# Recognizing a basic helix and its flanking strands on TusA

The sulfurtransferase TusA from Alphaproteobacteria poses a mixed chemical problem. At this site, a helix carries flexible, positively charged side chains among aliphatic groups and small hydroxyls, with strands and loops alongside. An antibody has to cover the nonpolar surface while compensating the polar groups for the water they lose.

Target sequence: MKDSVENYEIILDTSGTECPIPVLKARRLTSTLKDGTIVKIIATDPLAEADFQHYCSQSNYEYLSCHKQNGKIIIRYKFKNI

Starting antibody Fv: VH: QVQLQESGPGLVKPSETLSLTCTVSGFTDTDYNIHWVRQAPGKGLEWLGVIDTYGEADYNTPFTSRLTISVDTSKNQFSLKLSSVTAADTAVYYCARLGTREGDHWGQGTLVTVSS VL: EIVLTQSPDFQSVTPKEKVTITCRASQSVSYLLHWYQQKPDQSPKLLIKHISELVSGIPSRFSGSGSGTDFTLTINSLEAEDAATYYCQQSVVDPMTFGQGTKLEIK

This is the structural model for those sequences.
Amino acid sequence: MKDSVENYEIILDTSGTECPIPVLKARRLTSTLKDGTIVKIIATDPLAEADFQHYCSQSNYEYLSCHKQNGKIIIRYKFKNI
Amino acid sequence: QVQLQESGPGLVKPSETLSLTCTVSGFTDTDYNIHWVRQAPGKGLEWLGVIDTYGEADYNTPFTSRLTISVDTSKNQFSLKLSSVTAADTAVYYCARLGTREGDHWGQGTLVTVSS
Amino acid sequence: EIVLTQSPDFQSVTPKEKVTITCRASQSVSYLLHWYQQKPDQSPKLLIKHISELVSGIPSRFSGSGSGTDFTLTINSLEAEDAATYYCQQSVVDPMTFGQGTKLEIK
């Protein structure tokens, strides 16, 4: 029952790329996304946290979290189609 | 109304560069992606690459050394150049805006034949 | 790269019958699985986006279903105008990929 929740998570791996590439890839992904989709970014650029906070602020997306794990930066935000 | 139109030479000699232009009009948004897709005669669709209006492109792996996709946003023109062509590059080439909330839009396609 | 494998490659069908075309992805494509129709000598046209969402103007006899890696396009009552090649396509990761296509012909 709870497993049928509408919250889809789409993973975008930007490992090995640096600013501005991770955000540009995320922008390009949005053309096919549904409203409310959770985007999980996997990044290795140390600037990714700040870059995605700015991207979400400029786009009016809901920034959810940032975690660092095994040399990767894991960012989650909710896409909104306005 | 939204239109995409491919243009370029229909015949290219082996080892030369295939060069195509996609002219777009009627789009109401300014931040979109243009895809290039080709189809060899009697075959399926093959995705070549994509470019956004910021000029950032990604290419299908087999083409990374030969393919360049670019944009001139002031002219609403997107260009494709494929170098060192062989007969295997003979195909109909499409430019398209894929998978949008308003649906998709494709050009009519242009046949490029690679022949001596 | 995500490989999409369609079945069947070819089907000859009597009008008014139900047609089912399958698409299997080599890994999860989430909801980012779409279906295209290409009639002879025409550009492809989007029929269904996000597994099951009919594009505006597409007849209701077309439907899509599935999840994760296994997807189905259904034409409930085939019309003569539905003779075409059908492709599934994923947009979850680059390179975007198409299935190899399923050609439908009218008997």
């Amino acid at each position: 029952m709870k497993d049928s929740v509408e919250n889809y998570e789409i993973i975008l791996d930007t490992s090995g790329t640096e600013c501005p590439i991770p955000v540009l890839k995320a922008r390009r992904l949005t053309s096919t996304l549904k409203d409310g989709t959770i985007v999980k970014i996997i990044a290795t650029d140390p600037l990714a946290e700040a870059d995605f906070q700015h991207y979400c602020s400029q786009s009016n997306y809901e920034y959810l979290s940032c975690h660092k794990q095994n040399g990767k930066i894991i960012i989650r935000y909710k896409f909104k189609n306005i | 109304q939204v239109q995409l139109q491919e243009s370029g030479p229909g015949l290219v000699k082996p080892s030369e560069t295939l060069s195509l232009t996609c002219t777009v009009s009627g789009f109401t948004d300014t931040d979109y992606n243009i895809h290039w897709v080709r189809q060899a005669p009697g075959k399926g669709l093959e995705w070549l690459g994509v470019i956004d209006t910021y000029g950032e492109a990604d290419y299908n792996t087999p083409f990374t050394s030969r393919l360049t996709i670019s944009v001139d946003t002031s002219k609403n023109q997107f260009s494709l150049k494929l170098s060192s062509v062989t007969a295997a590059d003979t195909a109909v080439y499409y430019c398209a805006r894929l998978g949008t909330r308003e649906g998709d839009h494709w050009g009519q396609g242009t046949l490029v034949t690679v022949s001596s | 790269e995500i490989v999409l494998t369609q079945s069947p490659d070819f089907q000859s069908v009597t009008p008014k019958e139900k047609v089912t075309i399958t698409c299997r992805a080599s890994q999860s494509v989430s909801y980012l699985l779409h279906w295209y129709q290409q009639k002879p000598d025409q550009s492809p046209k989007l029929l269904i986006k996000h597994i099951s969402e009919l594009v505006s103007g597409i007849p209701s006899r077309f439907s899509g279903s599935g999840s994760g890696t296994d997807f189905t396009l259904t034409i409930n009552s085939l019309e003569a105008e539905d003779a075409a090649t059908y492709y599934c396509q994923q947009s979850v990761v680059d390179p975007m990929t198409f299935g190899q296509g399923t050609k439908l012909e009218i008997k």

HC and LC mark the antibody's heavy and light chains, and residues without a chain label belong to TusA. Numbering is sequential along each chain. All structures and outcomes here are predicted by computation rather than measured. Each design is compared with the baseline, the best design up to that point.

## Design 1

HC D58→S + LC S91→D is predicted to be deleterious. HC D58 forms salt bridges with K25 and R28 on the target helix, which serine reduces to hydrogen bonds. The new LC aspartate rests against T32 without the original hydrogen bond, and LC D94 loses its salt bridge to R28. Weaker charge pairing and an unsatisfied carboxylate could each contribute.

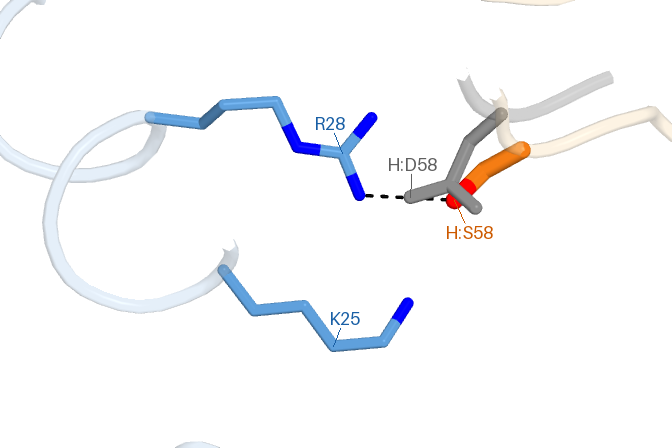
HC D58→S beside K25 and R28, with the old side chain gray, the new one orange and target residues blue. Only one of the repeated predictions is pictured each time, with dashes for its possible hydrogen bonds; some don't hold up in repeat predictions, and the text doesn't count them.

## Design 2

HC G99→Y + LC Y31→L is predicted to be strongly deleterious. In CDR-L1, LC Y31 lies against Y8, I10, K34 and T37, hydrogen bonding to T37 and the K34 backbone. Leucine retains only the Y8 contact. The new CDR-H3 tyrosine covers S31 and T32, but LC S91 no longer bonds to T32. Either the lost ring or the added bulk may be responsible.

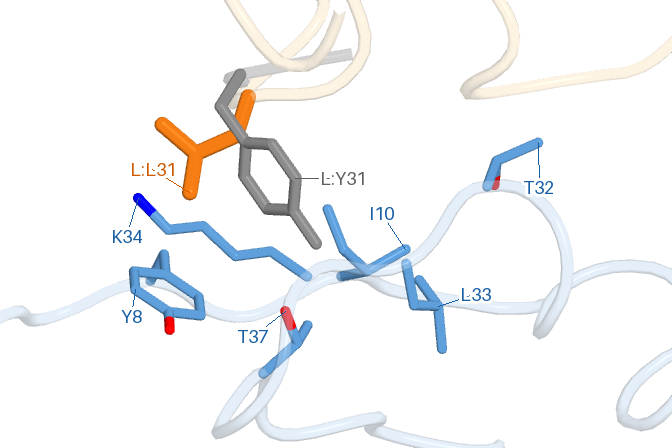
LC Y31→L with target Y8, I10, K34 and T37.

## Design 3

LC S30→V + LC M96→Y is predicted to be beneficial, and becomes the baseline. Where serine only grazes Y8, E9 and I10, valine settles against Y8 and I10, plausibly a better match for their nonpolar surfaces. In CDR-L3, tyrosine just reaches T32, whereas methionine has no persistent contact. The gain comes despite LC Y31 leaving I10 and LC L32 leaving L33.

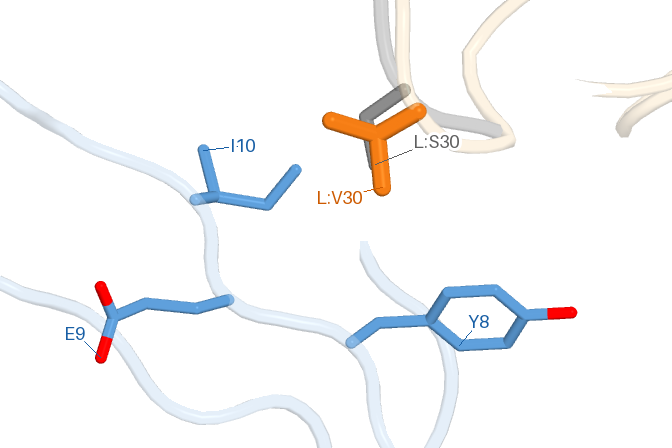
LC S30→V with target Y8, E9 and I10.

## Design 4

For HC D58→W + LC E53→K, the predicted effect is strongly deleterious. The antibody adopts a different pose, with tryptophan spread over I21, L24, K25 and R28 and bonded to the L24 backbone. The aspartate's salt bridges disappear, as does the one from LC E53 to K34, and the new lysine finds no lasting partner. Making the binder more positive probably suits this basic surface poorly.

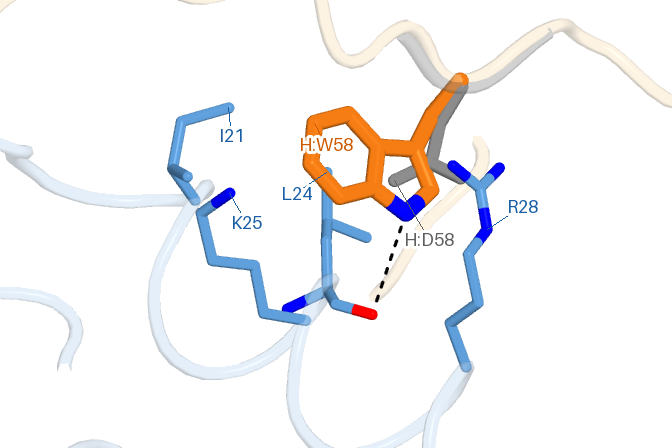
HC D58→W with target I21, L24, K25 and R28, the baseline superimposed on this design's pose.

## Design 5

HC D58→Y + LC L32→V is predicted to be neutral, so the baseline stands. Tyrosine gives up the salt bridges to K25 and R28 for glancing contact, while valine only brushes I10 and L33 in place of leucine's packing against I10 and T32. The contacts do not explain this tolerance, but the acid at HC 58 is evidently not indispensable.

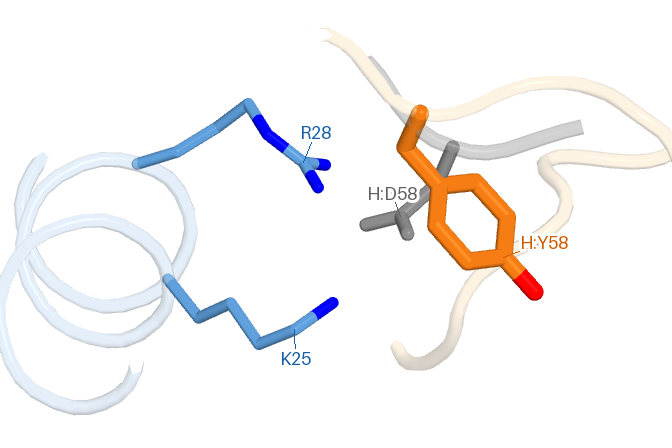
HC D58→Y with target K25 and R28.

## Design 6

The prediction for LC S52→D + LC V92→N is neutral, and neither substitution is kept. LC 52 makes no sustained contact as serine or aspartate, and LC 92 only skims I10 as valine or asparagine. These peripheral side chains can probably leave their polar groups in water.

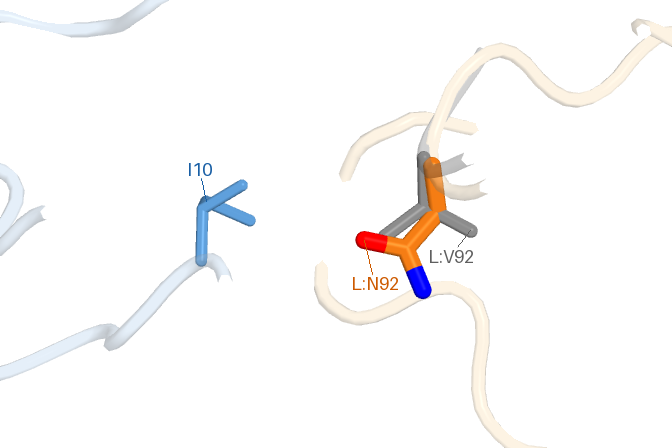
LC V92→N with target I10.

## Design 7

HC D52→E + LC L32→Y is predicted to be strongly deleterious. In the baseline, HC D52 sits at the edge of L24 and R28, and LC L32 fits against I10 and T32. Both replacements are larger, so crowding is conceivable, but the complex cannot be modelled reliably enough to assign new contacts.

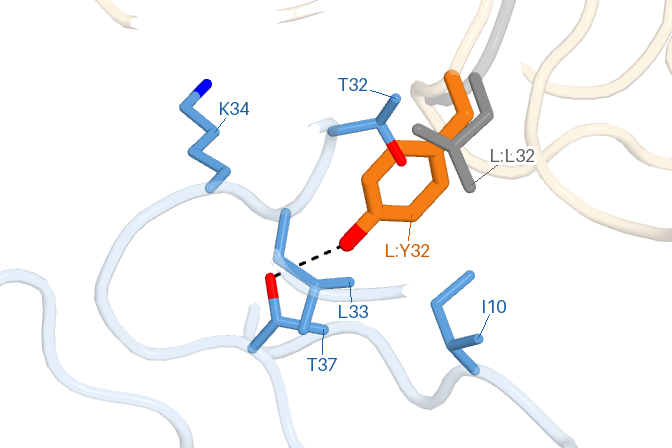
LC L32→Y with target I10, T32, L33, K34 and T37.

## Design 8

HC E56→L + LC Y96→W is predicted to be beneficial, and both substitutions carry forward. In CDR-H2, glutamate contacts I21, whereas leucine lies against L24 and R28 and preserves the main-chain hydrogen bond to R28. Tryptophan turns a marginal approach to T32 into close packing. Either may help by burying nonpolar surface, which even arginine offers along its stem.

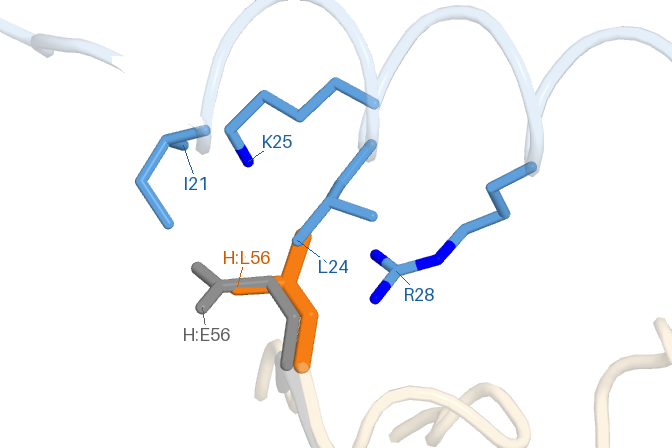
HC E56→L with target I21, L24, K25 and R28.

## Design 9

Together, HC Y54→L + HC R101→L are predicted to be deleterious. Tyrosine covers L24 and R27, and the CDR-H3 arginine extends to N81. Each leucine makes only faint contact with the same partners. Insufficient reach is a reasonable explanation, although the cost cannot be assigned to either position alone.

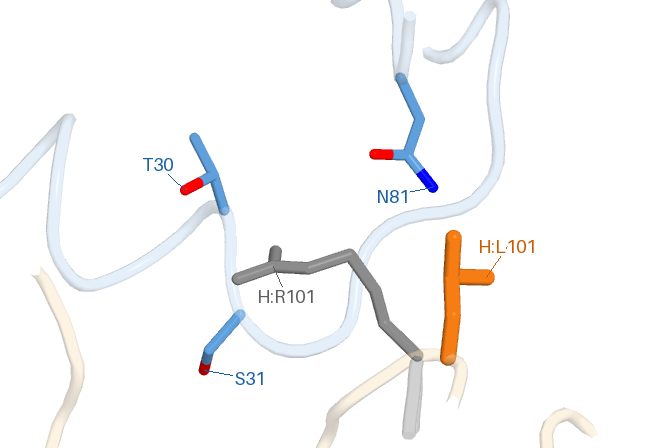
HC R101→L with target T30, S31 and N81.

## Design 10

HC G99→N + LC D94→E is predicted to be beneficial, giving a new baseline. Asparagine fits against S31, which glycine scarcely reaches, and glutamate maintains the salt bridge to R28. Nearby, HC T100 gains packing against T32 and a hydrogen bond to the S31 backbone, while HC R101 bonds to the L33 backbone. The benefit may therefore reflect better seating of CDR-H3 as a whole.

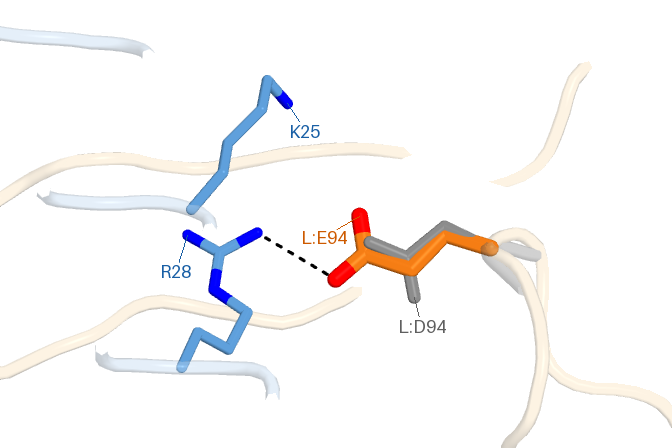
LC D94→E with target K25 and R28.

## Design 11

LC Y31→R + LC L32→Y is predicted to be deleterious. Arginine still contacts Y8 and K34, but forfeits the hydrogen bonds to T37 and the K34 backbone and brings positive charge near that lysine. The new tyrosine keeps leucine's packing and bonds to T37, apparently too little compensation. LC V30 also loses contact with I10, which LC V92 picks up.

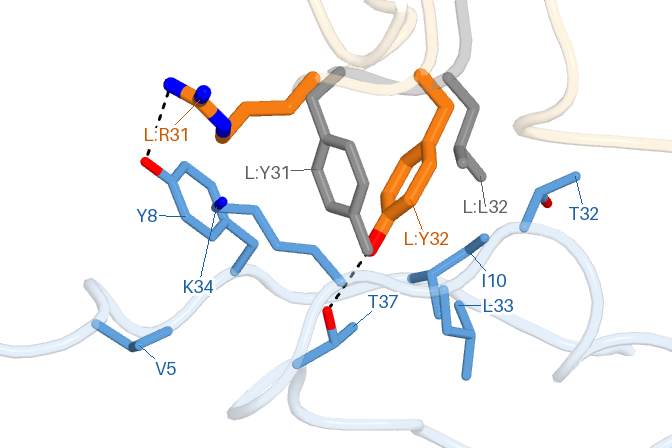
LC Y31→R + LC L32→Y with target Y8, I10, T32, L33, K34 and T37.

## Design 12

A strongly deleterious effect is predicted for HC D58→W + HC L98→S. The pair removes the acid that bridges to K25 and R28, along with a leucine that only brushes S31 and T32. No dependable pose emerges, so the cause is uncertain. Tryptophan may be too bulky, or the leucine may support the shape of CDR-H3.

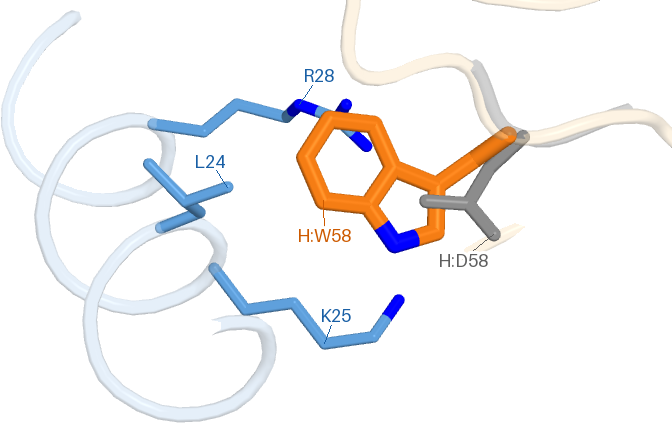
HC D58→W with target L24, K25 and R28, the variant superimposed on the baseline pose.

## Design 13

LC S91→H + LC W96→Q is predicted to be deleterious. Both original CDR-L3 residues press against T32, and serine also hydrogen bonds to it. Histidine keeps the contact without the bond, glutamine disengages, and HC T100 loses its own packing there. The snug enclosure of this threonine seems to be what suffers.

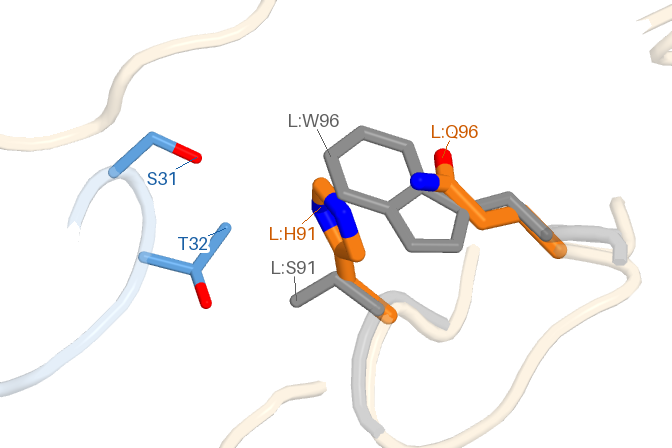
LC S91→H + LC W96→Q with target S31 and T32.

## Design 14

HC R101→K + LC I51→V is predicted to be neutral and is not retained. Arginine hydrogen bonds to N81 and the backbones of T30 and L33, whereas lysine merely grazes S31, N81 and I82. LC 51 stays out of the interface in either form. The lost bonds carry no evident penalty, perhaps because water replaces them readily.

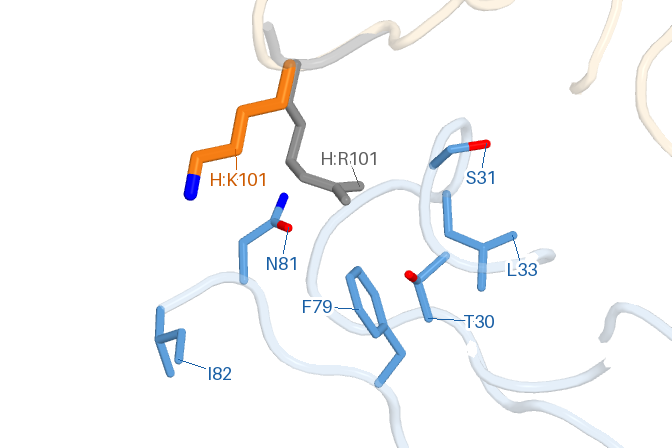
HC R101→K with target T30, S31, L33, N81 and I82.

## Design 15

For HC T100→L + LC V92→L, the prediction is deleterious. Leucine at HC 100 preserves the main-chain bond with S31 and the T32 contact, but lacks the hydroxyl that also engages the S31 backbone. HC N99 withdraws from S31, and HC R101 loses its bond to L33. New packing between LC L92 and I10 apparently fails to offset a looser CDR-H3.

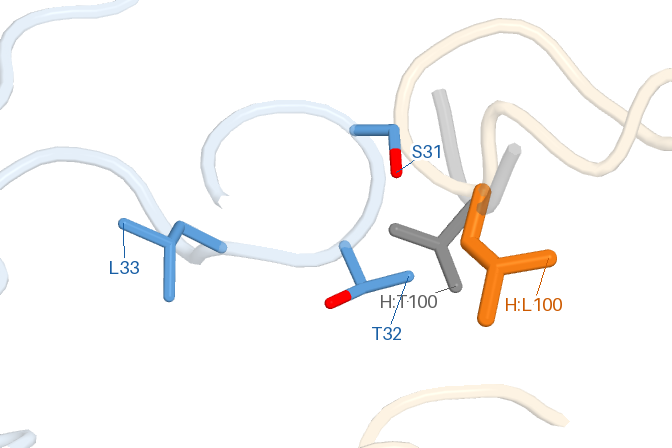
HC T100→L with target S31, T32 and L33.

## Design 16

HC L56→Q + LC E53→Y is predicted to be neutral, leaving the baseline in place. Glutamine keeps the I21 contact and the main-chain bond to R28 but gives up packing against L24 and R28. Tyrosine lies along K34 instead of forming a salt bridge, suggesting that a ring can stand in for charge pairing at this lysine.

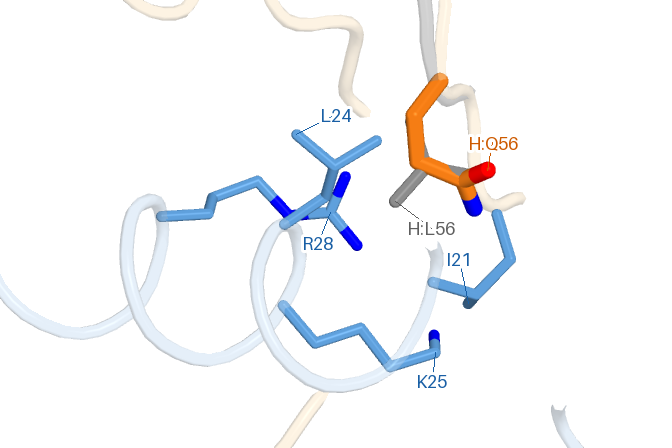
HC L56→Q with target I21, L24, K25 and R28.

## Design 17

HC N33→S + LC L32→I is predicted to be neutral and is not adopted. In CDR-H1, serine loses asparagine's packing against R28 and its bond to that residue's backbone. Isoleucine holds I10 but releases T32 and L33. LC S91 also loses its bond to T32, while LC V92 gains contact with I10. These changes do not readily explain the unchanged outcome.

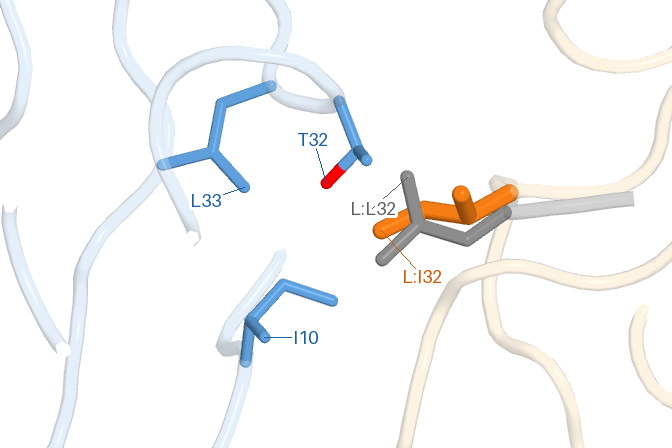
LC L32→I with target I10, T32 and L33.

## What TusA asks of a binder

Design 10 is the best overall, and is predicted to be far better than the start. It carries HC E56→L + HC G99→N + LC S30→V + LC D94→E + LC M96→W.

Final sequence: VH: QVQLQESGPGLVKPSETLSLTCTVSGFTDTDYNIHWVRQAPGKGLEWLGVIDTYGLADYNTPFTSRLTISVDTSKNQFSLKLSSVTAADTAVYYCARLNTREGDHWGQGTLVTVSS VL: EIVLTQSPDFQSVTPKEKVTITCRASQSVVYLLHWYQQKPDQSPKLLIKHISELVSGIPSRFSGSGSGTDFTLTINSLEAEDAATYYCQQSVVEPWTFGQGTKLEIK

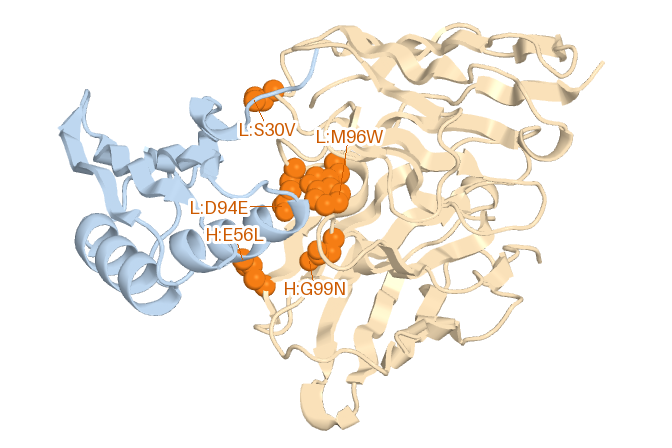
The final complex, with TusA pale blue, the antibody pale orange and side chains that differ from the start as orange spheres.

Along the basic helix, the predictions favor acids interspersed with nonpolar groups. HC D31 pairs with R27, HC D58 with K25 and R28, and HC D52 and LC E94 with R28, while HC Y54 and HC L56 cover L24. Around S31 and T32, they favor compact polar residues at HC 99, HC 100 and LC 91, backed by a large aromatic at LC 96. Toward the strands, the preferred arrangement has aliphatic residues at LC 30 and LC 32 flanking LC Y31, which supplies both packing and hydrogen bonds.

Some modelled contacts appear negotiable, including those of HC N33, HC R101 and LC E53, and even HC D58 can give way to tyrosine. The predictions disfavor designs that replace LC Y31, put tryptophan at HC 58 or tyrosine at LC 32, remove the HC T100 hydroxyl, or exchange LC S91 for a larger polar residue. Because the substitutions come in pairs, each of these single-position preferences remains an inference.